Target, a YbaB/EbfC family nucleoid-associated protein from Glycomyces: MTDRNQSRPDPEAMMARLEQMERDAKATLEKYENLRAQAEAEAVEVTSEDGLLRVKLNADGKVTELGIDERAMRRRQTLGPAIIELIDTAKARHAERMTRMAQEMLGDDLDLSAILNRIQQQ

Starting design, a 69-residue minibinder: PPLSPPKIAKIIAALVMLGDKILAQTGSLEEAKRKVRQIADEIKKELGSDDMDPILIVADRMIDERAKQ

The site is largely helical. One target segment offers M21, A25 and L29 among charged residues such as R17, E22 and K26. Another runs from A95 through M105 and L106 to L110, I115, R118 and I119. Binder helix 1 touches both segments, helix 3 follows the first, and helix 2 meets the far end of the second.

All structures and binding effects here are computed, and none is measured. Each step mutates the incumbent, the best design so far.

## Step 1: K7R, A9S, K10R

In silico, these helix 1 mutations should leave affinity about the same. R7 keeps lysine's salt bridge to target D109 and its hydrogen bond to the L106 backbone. S9 still rests against target D24, and R10 settles onto M105. Charge is conserved and sizes change little, which probably explains the tie. The incumbent stays.

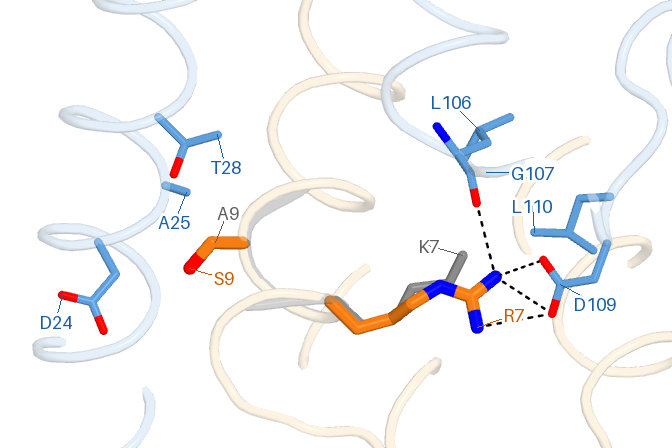
K7R and A9S near target D24, L106 and D109, with old side chains gray, new ones orange and target residues blue. The close-ups each come from a single predicted structure, whose polar contacts are dashed; the discussion ignores those that don't recur across predictions.

## Step 2: Q38H, E46S, D51N

What these mutations do to predicted binding is weaken it. H38 still meets target I119, but two salt bridges disappear: S46 in helix 2 loses target R118, and N51 in helix 3 loses R17. Removing the acidic partners of both arginines is the likely cost, and the variant is dropped.

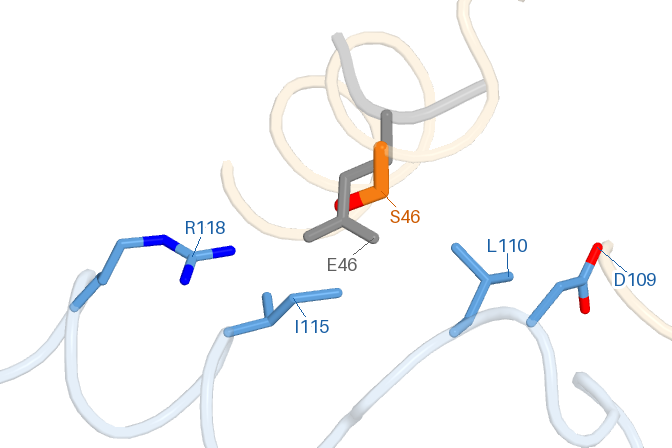
E46S beside target L110 and R118.

## Step 3: I8N, V16I, Q25R

Set against the incumbent, this variant is at a large predicted disadvantage. In helix 1, I8 lies against target M21, which the polar N8 only grazes. I16 keeps target L29, and R25 finds no lasting partner. The lost nonpolar contact is the plainest suspect, though it is not tested alone.

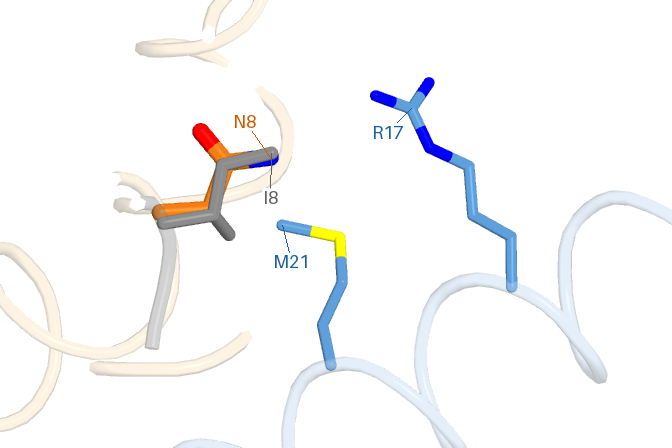
I8N beside target R17 and M21.

## Step 4: A9V, I39M, P54L

Once these mutations are introduced, the modelled interaction weakens sharply. V9 adds target A25 and T28, while L54 in helix 3 spreads from M21 to M14, R17 and L18. In helix 2, both M39 and the unchanged E42 lose target I119. The enlarged side chains may crowd the interface, but the contacts do not account for so large a fall.

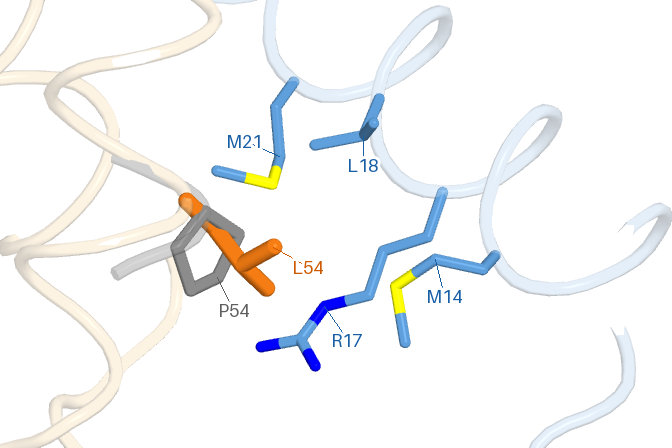
P54L among target M14, R17, L18 and M21.

## Step 5: A13L, L18I, E46Q

In silico, this set should lower affinity. L13 and I18 in helix 1 keep their predecessors' partners, although neighboring A14 and V16 lose target M105 and L29. Q46 retains target L110 but, lacking a charge, gives up the R118 salt bridge. That loss echoes step 2 and may contribute here.

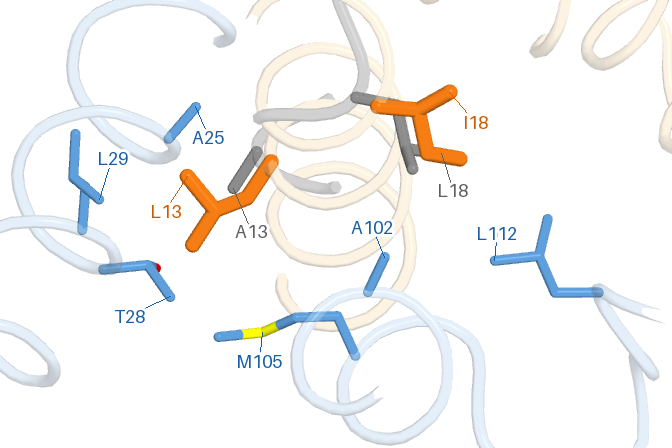
A13L and L18I near target T28, L29, A102, M105 and L112.

## Step 6: A9F, I39Q, R61E

The computed effect of these mutations is to weaken binding. Q39 trades nonpolar contact with target I115, L116 and I119 for a hydrogen bond to R118 and contact with Q122. E61 in helix 3 forfeits the salt bridge to target E22, and F9 brings a ring against D24 and A25. The binder moves, parting I8 from target M21, so the blame is hard to divide.

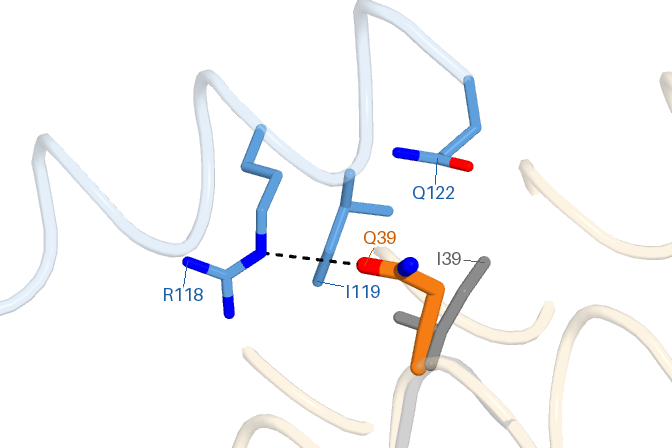
I39Q near target R118, I119 and Q122, with the old binder superimposed on the new pose.

## Step 7: I11L, V16E, E42L

Between this variant and the incumbent, predicted binding favors the incumbent. In helix 1, L11 and E16 only skim target L106 and L29, where their predecessors sit firmly. L42 lies along target R118 but cannot pair with its charge, and binder E46 loses its bridge as well. Nonpolar contact seems a poor substitute for those ion pairs.

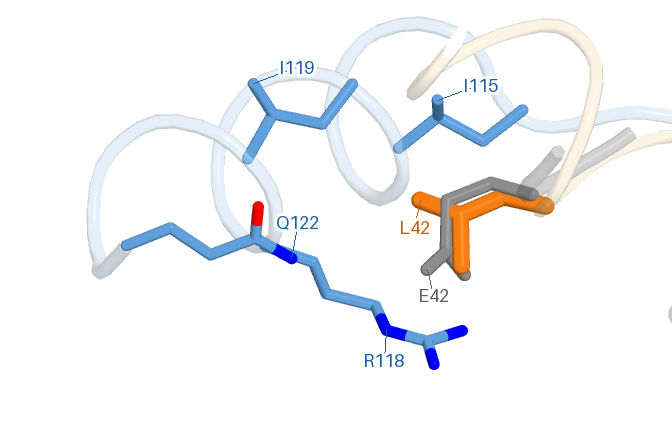
E42L beside target I115, R118 and I119.

## Step 8: A9R, E42K, D51K

With these mutations in place, the predicted interaction weakens. K42 and K51 replace acids paired with target R118 and R17, and neither holds any contact, as charge repulsion would suggest. R9 reaches target D24 and A25 without forming a salt bridge. The binder also repositions, with I8 leaving target M21 and I11 leaving L106.

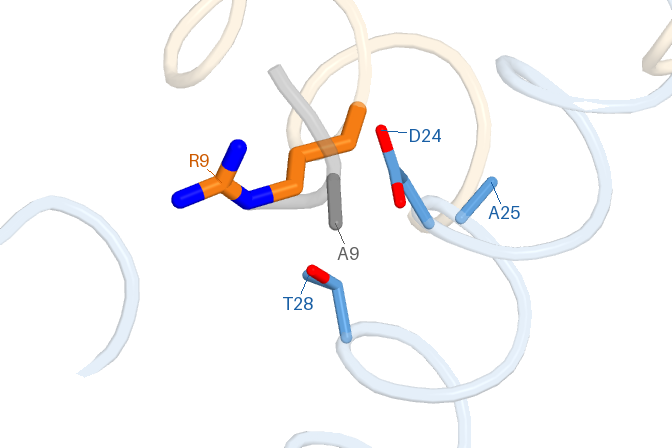
A9R beside target D24, A25 and T28.

## Step 9: I12E, I43Y, I57F

In silico, these mutations should lower affinity greatly. E12 in helix 1 puts a carboxylate against target M21 and A25, nonpolar neighbors that cannot repay its loss of water. The rings of Y43 and F57 engage target L106 and L18, but binder I8 and L47 lose M21 and L110. Both the misplaced charge and the added bulk are plausible causes.

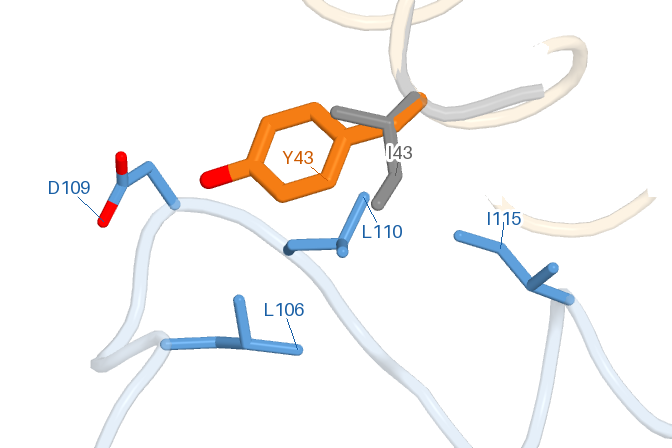
I43Y near target L106, L110 and I115.

## Step 10: L18F, E46P, P54G

What this combination does to modelled binding is weaken it. F18 adds target L116 to A102 and L112, while nearby binder K21 loses A95 and M98. P46 cannot bridge to target R118, and G54 has no side chain to lay against M21. Proline and glycine may also unsettle their helices.

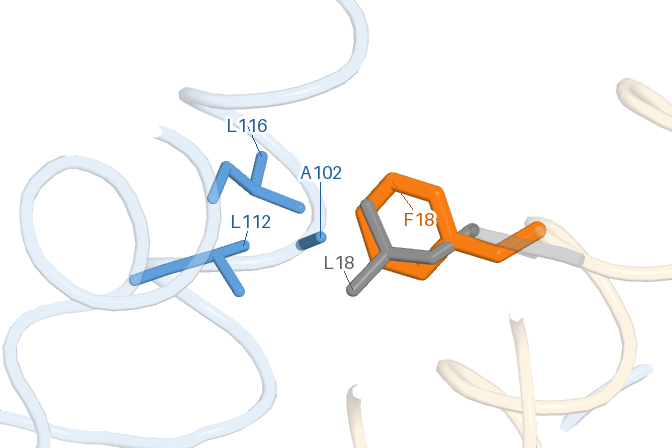
L18F among target A102, L112 and L116.

## Step 11: I8V, Q38R, E46D

This variant against the incumbent is roughly a tie in predicted binding. V8 preserves the contact with target M21, and R38 adds a hydrogen bond to the I119 backbone. D46 gives up target L110 but keeps the R118 salt bridge, unlike serine, glutamine or proline. Charge therefore appears to matter more than length at position 46. The mutations are not carried forward.

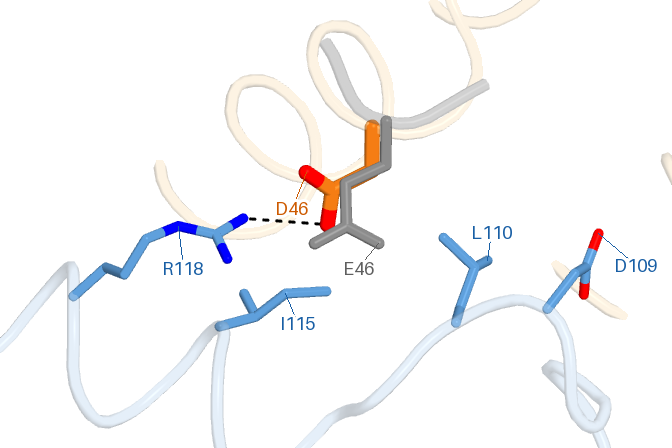
E46D near target L110 and R118.

## Step 12: K21E, I43Q, I57R

Once these mutations are made, the computed interaction weakens. Binder K21 lies along target A95 and M98 and hydrogen-bonds to T99. E21 loses all of this and sits near the similarly charged D60. Q43 exchanges target L110 for I115, and R57 remains peripheral. The binder settles differently, with K7 and I11 leaving target L106, perhaps because the charge reversal dislodges helix 1.

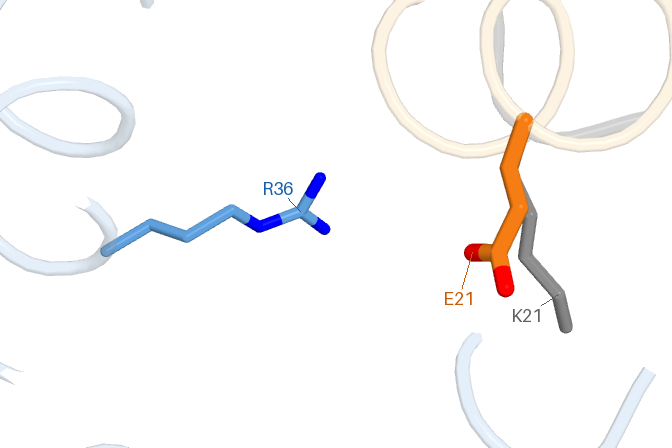
K21E with target R36, the old binder superimposed on the new pose.

## Step 13: K7Y, A9M, D51W

In silico, these substitutions should reduce affinity. Y7 keeps the hydrogen bond to target L106 but loses the D109 salt bridge, and W51 touches R17 without pairing with it. M9 extends to target M21, A25 and T28, while binder I8 and I12 both lose M21. A long side chain at position 9 may displace its neighbors.

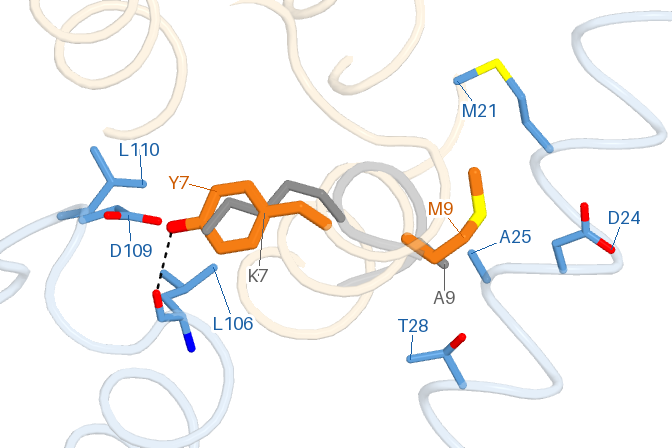
A9M and K7Y near target M21, D24, L106 and D109.

## Step 14: K7M, A9P, I55V

The predicted effect of this trio is weaker binding. M7 touches target D109 but makes neither the salt bridge nor the hydrogen bond to L106. P9 keeps target D24, though proline can distort a helix, and V55 stays marginal to M21. With steps 1 and 13, this suggests that position 7 benefits from a positive charge.

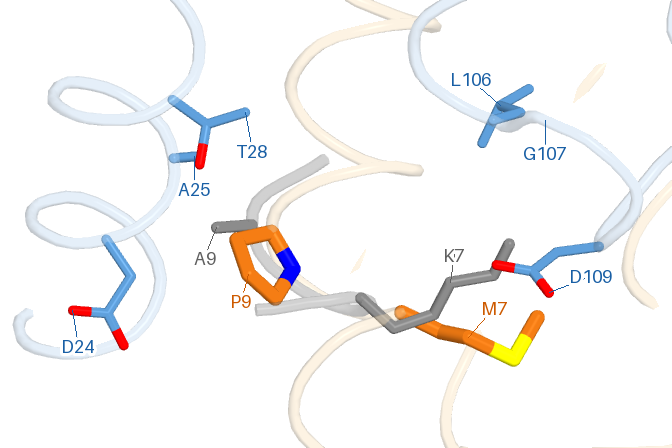
A9P and K7M near target D24, L106 and D109.

## Step 15: K10R, M17I, P54D

Between this variant and the incumbent, the predicted advantage goes to the variant. R10 now hydrogen-bonds to the backbone of target E104 and M105. I17 adds target L29 and M98 to M101 and M105. D54 keeps target M21, gains L18 and forms a salt bridge with R17, which leucine and glycine cannot do. Binder D20 also no longer lies near the acidic target E33.

K10R is also part of the tie in step 1, without these hydrogen bonds, so its value may depend on its companions. All three mutations enter the new incumbent.

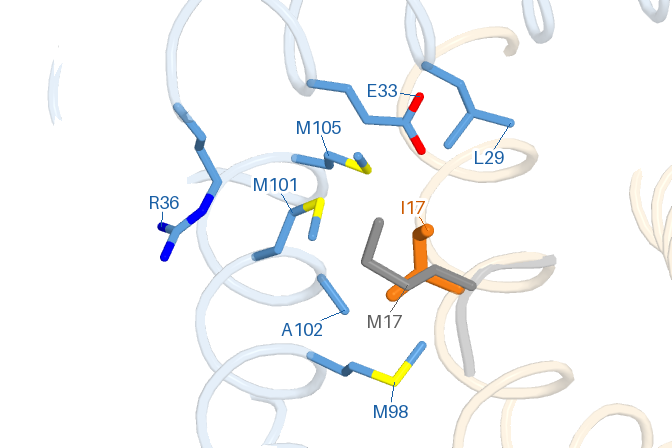
M17I among target L29, M98, M101 and M105.

## Step 16: K21T, Q38Y, V58H

Once these mutations are introduced, the modelled interaction weakens. The shorter T21 keeps target A95 and M98 but loses the hydrogen bond to T99. Y38 still meets target I119, while H58 in helix 3 keeps L18 and M21 but loses E22. Lysine's reach may matter, as may the fit of the small valine. The step 15 design stays.

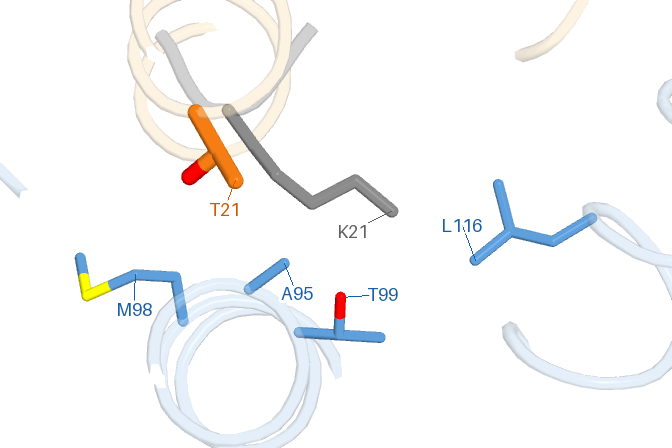
K21T near target A95, M98 and T99.

## Step 17: A13V, A24Q, K35L

In silico, these mutations should raise affinity. V13 adds target A25 to T28, L29 and M105, a contact that leucine does not make in step 5. Where A24 only brushes target D60, Q24 hydrogen-bonds to its backbone and to H94, and rests against M98. L35 in helix 2 largely withdraws from target I119, and binder V16 and I17 lose L29.

The new polar contacts at the end of helix 1 are an attractive explanation, though no variant isolates them. All three mutations are carried forward.

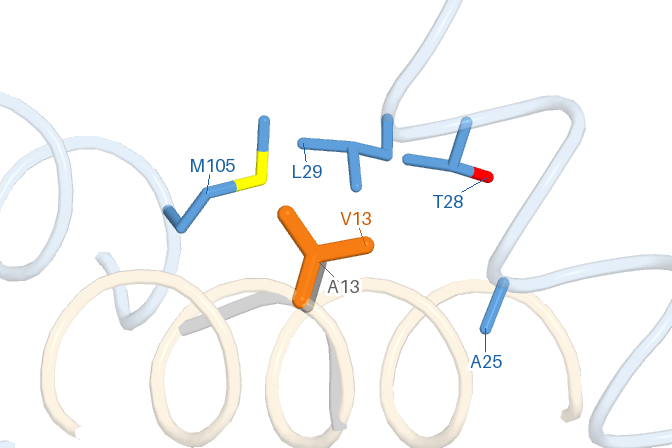
A13V among target A25, T28, L29 and M105.

## Step 18: K21I, I39L, E42L

What these mutations do to predicted binding is weaken it. I21 retains only target M98, and L39 exchanges L116 for I115. L42 loses the salt bridge to target R118 and a hydrogen bond to Q122. Binder Q24 and R10 also lose their hydrogen bonds to target H94 and E104. Stripping out polar partners again appears costly, and the incumbent stands.

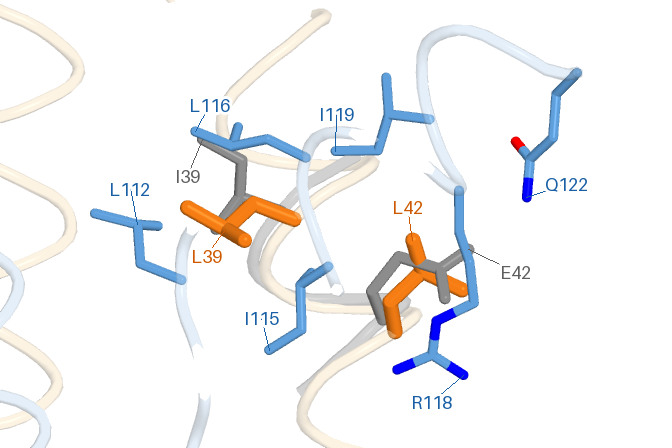
E42L and I39L near target I115, L116, R118, I119 and Q122.

## The resulting design

The best design is that of step 17, carrying K10R, A13V, M17I, A24Q, K35L and P54D. It is predicted to bind better than the start, with a confidently modelled interface.

Final sequence: PPLSPPKIARIIVALVILGDKILQQTGSLEEAKRLVRQIADEIKKELGSDDMDDILIVADRMIDERAKQ

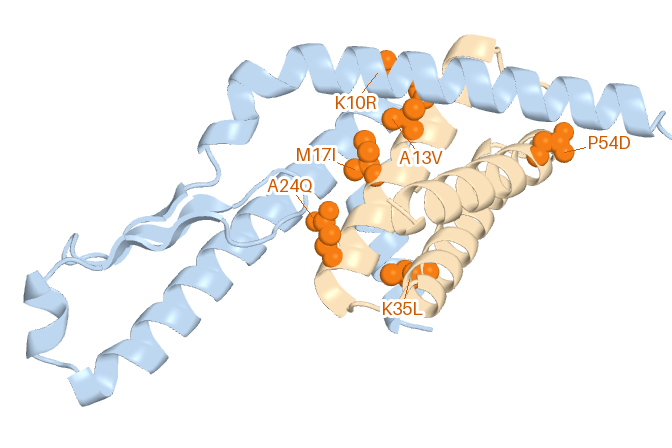
The final complex, with the target pale blue, the binder pale orange and side chains that differ from the start as orange spheres.

## What the target wants

Because the mutations come in groups, these preferences are inferences. The predictions favor an aliphatic face on helix 1, with positions 8 and 12 against target M21, I11 against L106, and V13, I17 and L18 toward the surface around A102 and M105. Position 9 seems best kept to alanine or serine. Binder I39 and I43 continue the nonpolar contact in helix 2, and V58 does so in helix 3.

Around this core, the predictions favor matched charges and hydrogen bonds: acids at 42 and 46 for target R118, acids at 51 and 54 for R17, and lysine or arginine at 7 for D109. Long polar side chains suit the margins, with R10 reaching the target backbone at E104 and M105, K21 reaching T99, and Q24 reaching D60 and H94.

They disfavor removing or reversing the paired charges, placing polar groups at 8, 12, 39 or 43, and putting proline at 9 or 46. Bulk added simply to touch more of the target is also best avoided, since it often comes with lost contacts nearby.